The target is the DUF6378 domain-containing protein from Pasteurellaceae: MEQNNNVLIDIRNERAKTHGNFNDGAEVFEMLTAPITQALNDGQISKTQYYGLTMAMSKVTRILVGNPDESDHWIDGANYLLLGGNINEQS
The starting design is a minibinder of 67 residues: SPPTVLVEVLAESARQTDSPDLKKSFGMAAFLLYDKIPEKFTGPDAISDEAEEVVRAGKKTYRAVVS

A model of the two together, with the target as the first chain:
């Protein structure tokens, strides 16, 4: 049975099967979001700010490893950054 | 243009935040994206001087991270 193998739950196993472009995206995304995660863990930003900022970095990642001519990614990145990026509230 | 706006917002966010960690993320993102701005949006003064300073600092941060 599928539940005996737990394959649907183990996200790490899924990452082992990804394409090179997906792996490149994951590396860039982690690099950009690691400091954001640190700020959340240190209590410097709220979960809402964390969500908006990481979504912004997802769009940044799509630009960097995908199609920079897709204007929706640039627009979405800016919108998410504005939604989650009230940065000075945590100072 | 949307590409220059995103870079400018990242750079302003980097200047405004008191978090050294967030400055690193925003600066690296601004630097990396600056290199990806489509040619039709590049030109003299494509981004502000203040944003260029953030991009330059972000290059240094990026180089330290990937070393």
């Amino acid at each position: 049975m599928e539940q005996n193998n737990n394959v649907l739950i183990d996200i790490r196993n899924e990452r082992a099967k990804t394409h090179g472009n997906f792996n490149d995206g994951a590396e860039v995304f982690e690099m950009l979001t690691a400091p954001i995660t640190q700020a959340l863990n240190d209590g410097q930003i709220s979960k809402t700010q964390y969500y908006g900022l990481t979504m912004a970095m997802s769009k940044v990642t799509r630009i960097l490893v995908g199609n920079p001519d897709e204007s929706d990614h640039w627009i979405d990145g800016a919108n998410y950054l504005l939604l989650g990026g009230n940065i000075n509230e945590q100072s | 243009s949307p590409p220059t706006v995103l870079v400018e917002v990242l750079a302003e966010s980097a200047r405004q935040t008191d978090s050294p960690d967030l400055k690193k993320s925003f600066g690296m993102a601004a630097f990396l994206l600056y290199d990806k701005i489509p040619e039709k949006f590049t030109g003299p003064d494509a981004i502000s001087d203040e944003a260029e300073e953030v991009v330059r600092a972000g290059k240094k941060t990026y180089r330290a991270v990937v070393s």
The structures here are computed, and the binding effects, however plausible, are predictions that no experiment has tested.

Take the starting design as the first reference, to be replaced only by a mutant with stronger predicted binding. In its second helix, K36 lies against the target's L64 and W74. What happens with the substitution K36I, which trades a long charged side chain for a branched greasy one? Predicted binding is much weaker, and the reference stays. The model no longer settles on a trustworthy placement, so there are no new contacts to read. Perhaps lysine can cover these residues while its charge stays in water, which isoleucine cannot do.

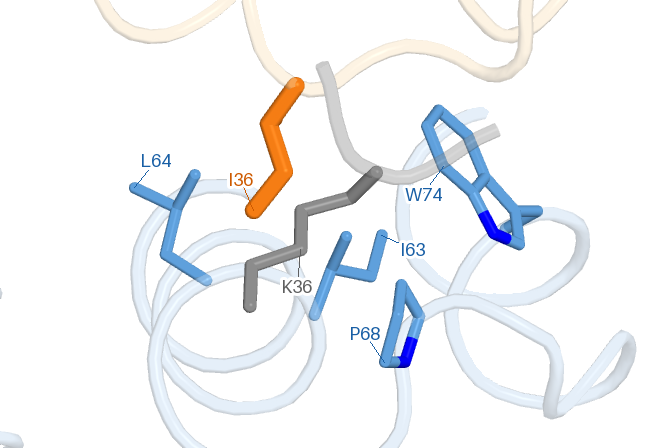
K36I in close-up, with the old side chain gray, the new one orange and the target's I63, L64, P68 and W74 blue. Throughout, dashed lines are the polar contacts of just the one model drawn; the text goes by what most predictions agree on, which may be fewer bonds.

L22, also in helix 2, nestles among the target's I36, A39 and L53. Does the substitution L22W, a much larger aromatic, fill this greasy patch better? No: the mutant's predicted binding is much weaker, and L22 is kept. No reliable pose emerges. The likely trouble is size, since indole needs far more room than leucine.

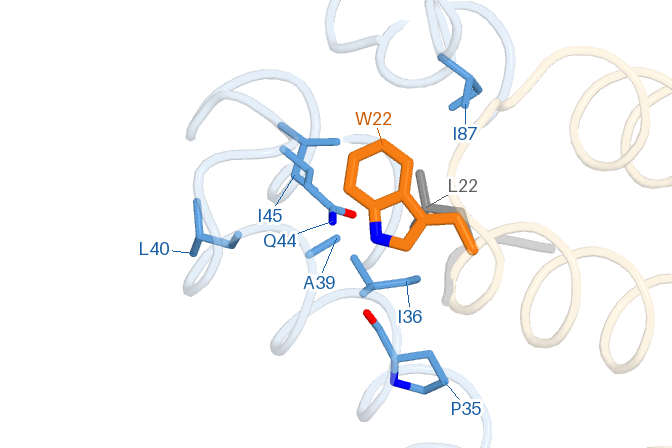
L22W laid onto the earlier design's pose, with the target's P35, I36, A39, L40, Q44, I45 and I87.

Further along the same helix, F26 rests on the target's L53, M57 and L81. How does the mutant fare with F26P? Predicted binding becomes much weaker, so the reference is unchanged. The modelled complex loses its dependable arrangement. Proline disrupts the middle of a helix and also gives up the aromatic ring, so either loss could be responsible.

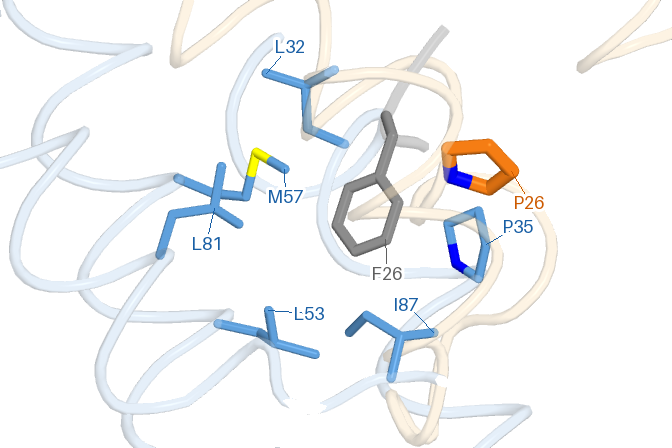
F26P laid onto the earlier design's pose, with the target's L32, P35, L53, M57, L81 and I87.

A29 is a small helix 2 residue against the target's M57. Could the substitution A29H, bulkier and more polar, find extra contacts there? The prediction is much weaker binding, and alanine stays. Again no placement can be trusted. Histidine probably asks for space that a methyl group does not, beside a greasy neighbor that offers its ring little in return.

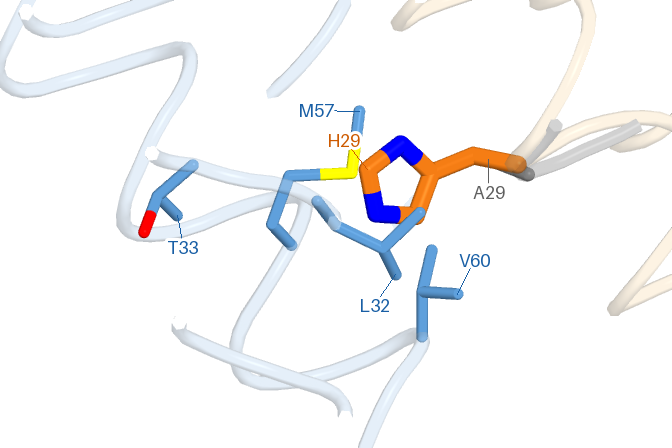
A29H laid onto the earlier design's pose, with the target's L32, T33, M57 and V60.

S25 does two jobs from helix 2: its side chain hydrogen-bonds to the backbone of the target's L32, and it touches the target's P35 and I36. Asparagine is polar too, so can S25N take over? Much weaker predicted binding is the answer, and the reference holds. The pose is lost, which suggests that being polar is not enough here and that asparagine's extra size may be the problem.

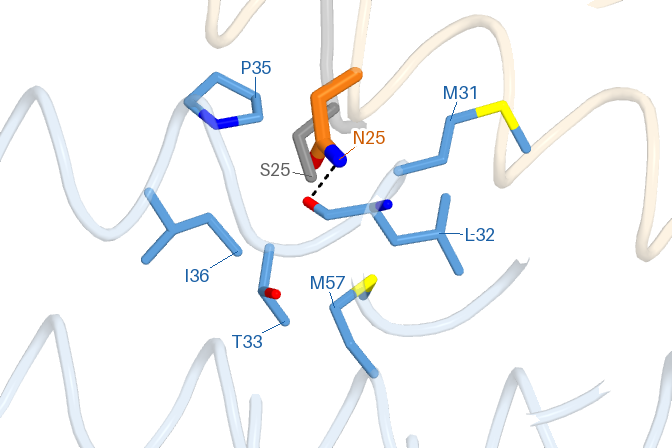
S25N in close-up, with the target's M31, L32, T33, P35, I36 and M57.

Now consider the binder's own L32, in helix 2, which meets the target's L64. Is there room for a broader aromatic surface through L32W? Apparently not, as predicted binding is much weaker and the mutant is set aside. The model offers no firm pose. Tryptophan's bulk is the simplest explanation.

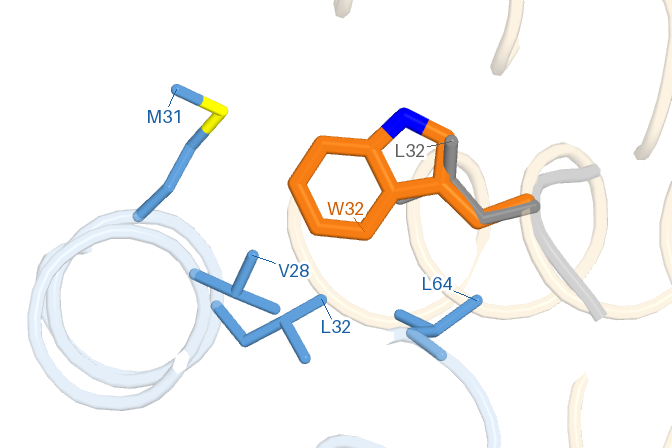
L32W in close-up, with the target's V28, M31, L32 and L64.

Back at S25, with its hydrogen bond to the target's L32 backbone and its contacts with P35 and I36, what if the residue becomes a large aromatic, S25W? The mutant's predicted binding is much weaker, and serine remains. Here the hydrogen bond and the P35 contact survive, but I36 is lost. The binder's I37 and P38 gain contacts with the target's W74, P68 and D69, while its D21 leaves P35, Q38 and D42. The bulky ring seems to shift the binder, at a net cost.

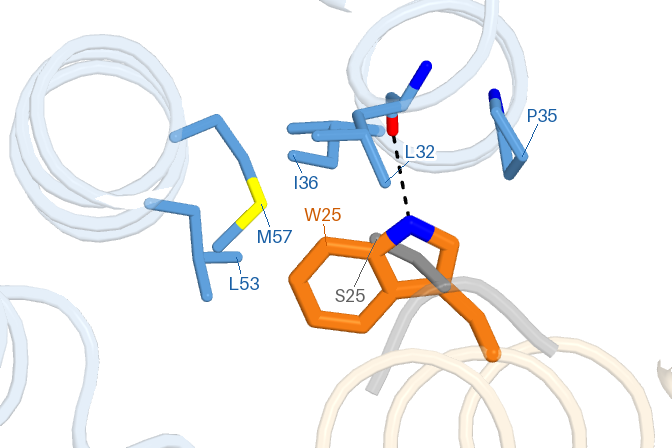
S25W in close-up, with the target's L32, P35, I36, L53 and M57.

E50 sits in helix 3 and has no steady contact with the target. Does the substitution E50D, which keeps the negative charge but shortens the side chain, matter at all? It does: predicted binding is stronger, and this mutant becomes the new reference. D50 still touches nothing on the target. The gains lie elsewhere, where the binder's I37 now reaches the target's P68 and W74, and K40 forms a salt bridge with D69. Any influence of residue 50 must be indirect, and the contacts do not show how it works.

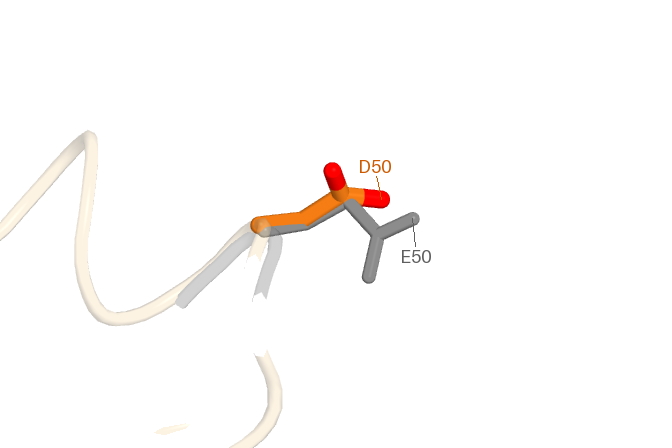
E50D in close-up, with no target residue near enough to be drawn.

In helix 1, L6 lies on the target's W74, G77 and A78. Would a flat aromatic ring, L6F, cover more of this surface? It does, yet predicted binding is much weaker and the reference, now carrying D50, stays. F6 keeps all three contacts and adds V60 and I63. Meanwhile the binder's I37 leaves P68, K40 loses its salt bridge with D69, and F41 loses W74. The larger ring may push the nearby loop out of place.

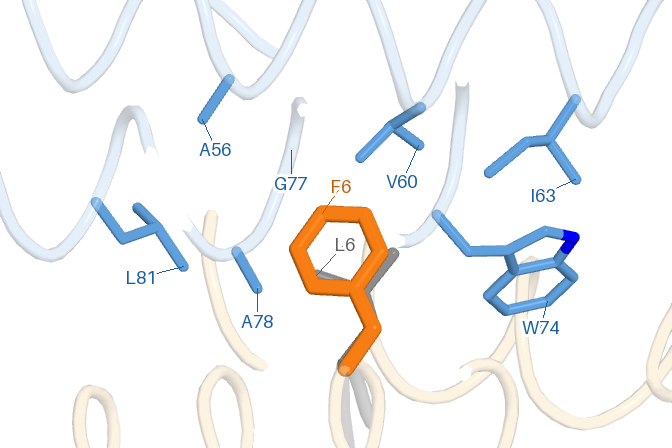
L6F in close-up, with the target's A56, V60, I63, W74, G77, A78 and L81.

P3, near the start of helix 1, touches the target's W74. Can another greasy residue, P3I, do the same work? It keeps that contact, but predicted binding is much weaker and proline is retained. The losses are distant: the binder's L22 leaves L53, F26 leaves L81 and I37 leaves P68. Proline is stiffer than isoleucine and may help hold the helix start, though the contacts alone cannot prove it.

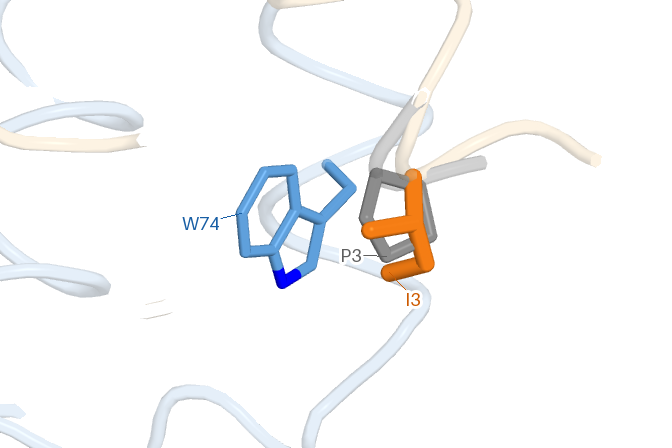
P3I in close-up, with the target's W74.

K36I can be asked again, because the background has changed: in the D50 reference, K36 touches only the target's L64. Does isoleucine suit it now? Predicted binding is again much weaker, and lysine stays. This time there is a pose to read, in which I36 meets both I63 and L64 while the binder's F41 loses W74. One more greasy contact does not rescue the mutant, consistent with a benefit from lysine's charge facing water.

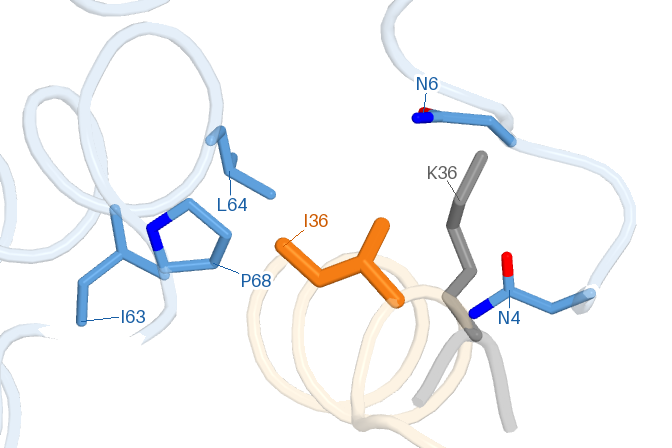
K36I on the newer reference, with the target's N4, N6, I63, L64 and P68.

L33 is deep in the greasy part of the interface, where helix 2 meets the target's V60, I63, L64 and W74. What does L33Y do, adding a ring and a hydroxyl? It makes predicted binding much weaker, so leucine is kept. No convincing pose remains. Tyrosine is larger and brings a polar group to a place lined with greasy side chains, and either could hurt.

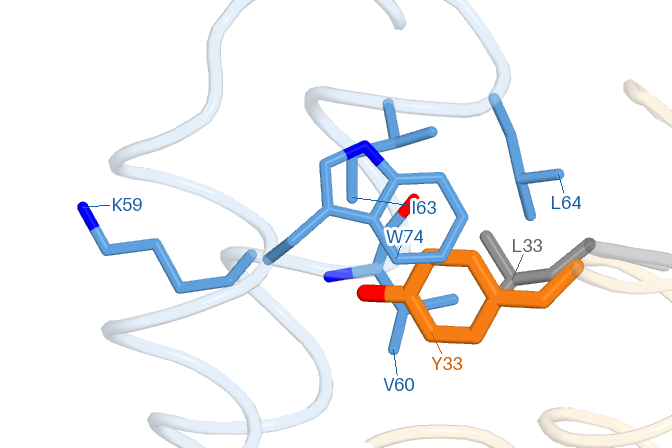
L33Y in close-up, with the target's K59, V60, I63, L64 and W74.

I37 belongs to the loop after helix 2 and contacts the target's P68 and W74. Is a polar replacement, I37N, a loss? On the contrary, predicted binding is stronger, and the mutant with both D50 and N37 becomes the reference. N37 keeps W74 and gives up P68, so contact count does not explain the gain. A polar side chain may simply be more comfortable in a loop partly open to water.

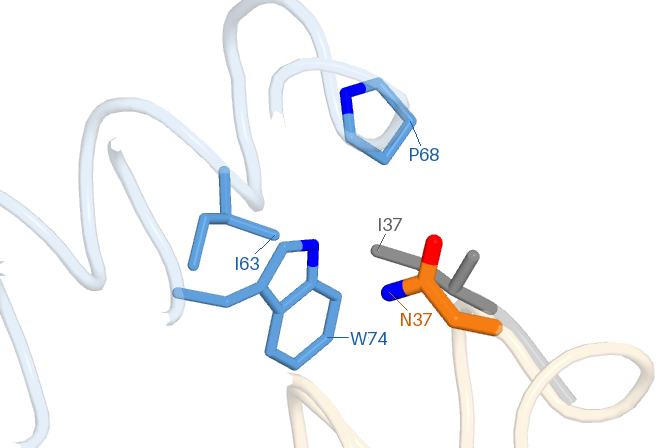
I37N in close-up, with the target's I63, P68 and W74.

L22 still touches the target's I36, A39 and L53. If tryptophan is too much, is phenylalanine, in L22F, a workable middle size? Predicted binding is weaker, and leucine stays. F22 keeps the old contacts and adds P35, I45 and I87, but the binder's D21 moves off Q38 and D42, and K24 off P35. The bigger ring may gain its contacts by disturbing its neighbors.

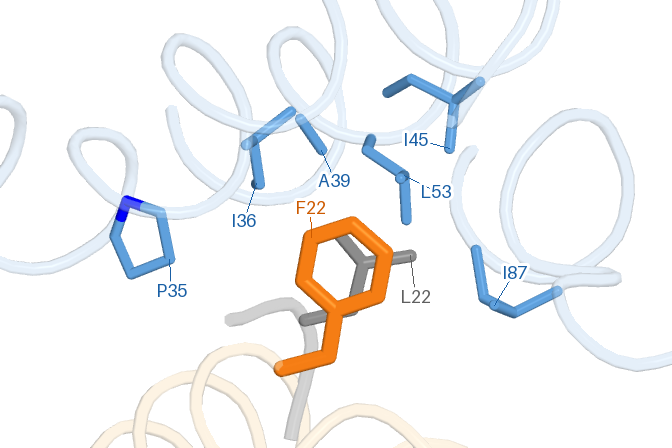
L22F in close-up, with the target's P35, I36, A39, I45, L53 and I87.

K24, in helix 2, has a single contact, with the target's P35. What is lost when K24A trims it away? Almost nothing: predicted binding is about the same, and the reference is left as it was. A24 has no steady contact with the target, so the lysine's touch on P35 seems to be worth little.

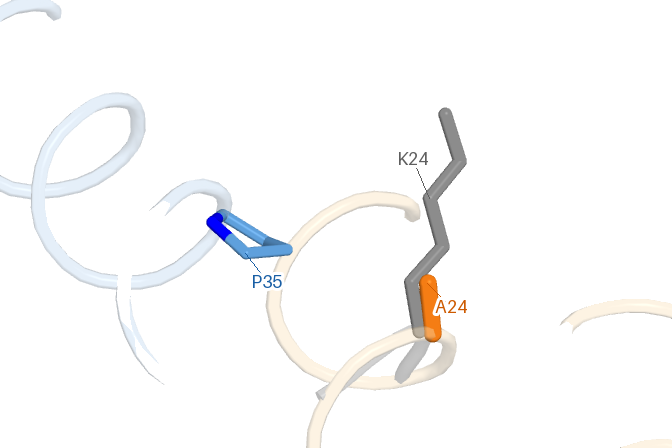
K24A in close-up, with the target's P35.

K40, in the loop, contacts the target's P68 and W74 and forms a salt bridge with D69. How much depends on the charge, which K40M removes? Little, it seems, since predicted binding hardly changes and K40 is kept. M40 still covers P68 and W74 without the salt bridge. The greasy contacts may matter more than the charge pair.

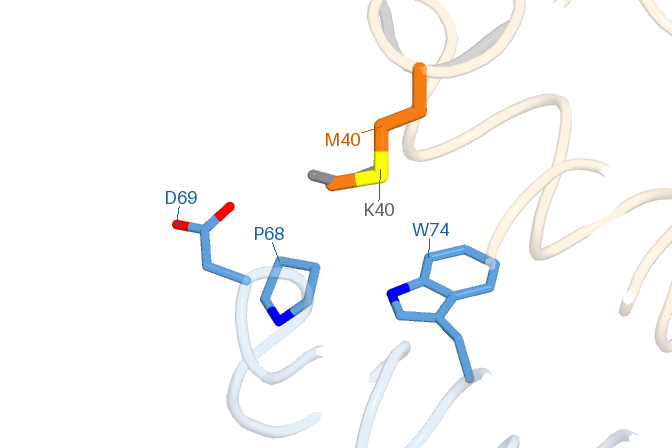
K40M in close-up, with the target's P68, D69 and W74.

N37 now touches the target's W74. Does a polar ring in its place, N37H, improve on asparagine? Predicted binding is roughly level, so N37 stays. H37 exchanges W74 for P68, and the binder's K36 gains a side-chain hydrogen bond to the backbone of the target's L64. These changes appear to balance, and both polar residues are tolerated.

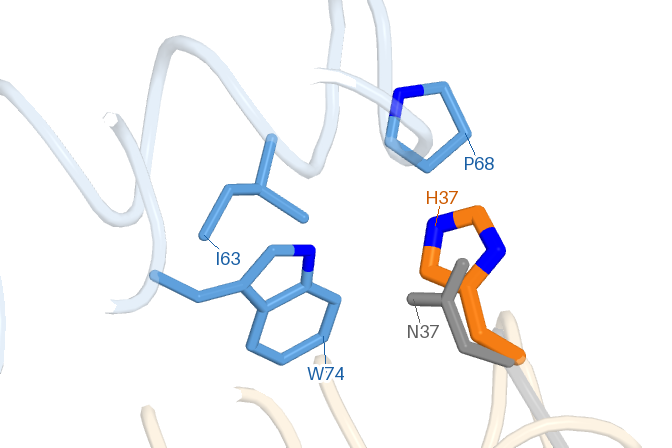
N37H in close-up, with the target's I63, P68 and W74.

The best design is therefore the starting one with E50D and I37N, and its predicted binding is much stronger than the start's: SPPTVLVEVLAESARQTDSPDLKKSFGMAAFLLYDKNPEKFTGPDAISDDAEEVVRAGKKTYRAVVS

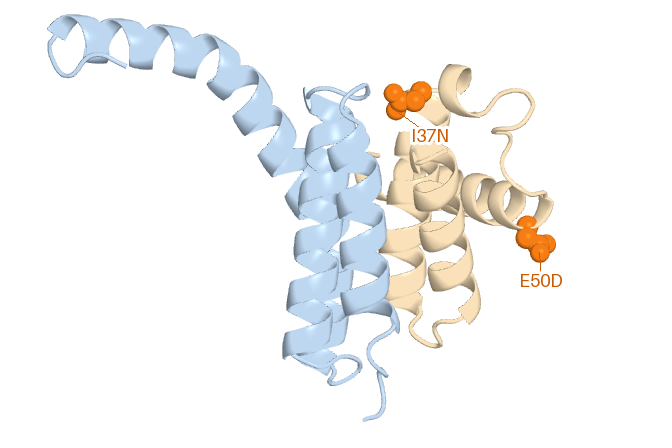
The whole final complex, with the target pale blue, the binder pale orange and the side chains that differ from the start as orange spheres.

What does this target want from a binder? The predictions favor a close-fitting greasy face on helix 2. Leucine is the best residue tried at 22, 32 and 33, where every larger aromatic weakens the prediction, against the target's I36, A39 and L53 at one end and V60, I63, L64 and W74 at the other. F26 is best left in place, though only proline was tried there. Positions 25 and 29 favor small side chains, with serine at 25 also bonding to the L32 backbone.

On helix 1, L6 and P3 serve the surface around W74 better than the one alternative tried at each. At the edge, K36 outdoes isoleucine in both backgrounds, so a greasier residue is not automatically an improvement. The nearby loop is more forgiving: position 37 does well with asparagine or histidine, and position 40 accepts lysine or methionine. K24 looks dispensable. Aspartate at 50 helps for reasons the contacts leave open.

The main things to avoid are oversized rings in the helical core and a proline in the middle of helix 2. New contacts are also a poor guide by themselves, since L6F and L22F both gain some and are still predicted to bind more weakly. Other contacts, such as V9 and L10 on the target's L81, or D21 near the like-charged D42, were never varied, so their worth remains unknown.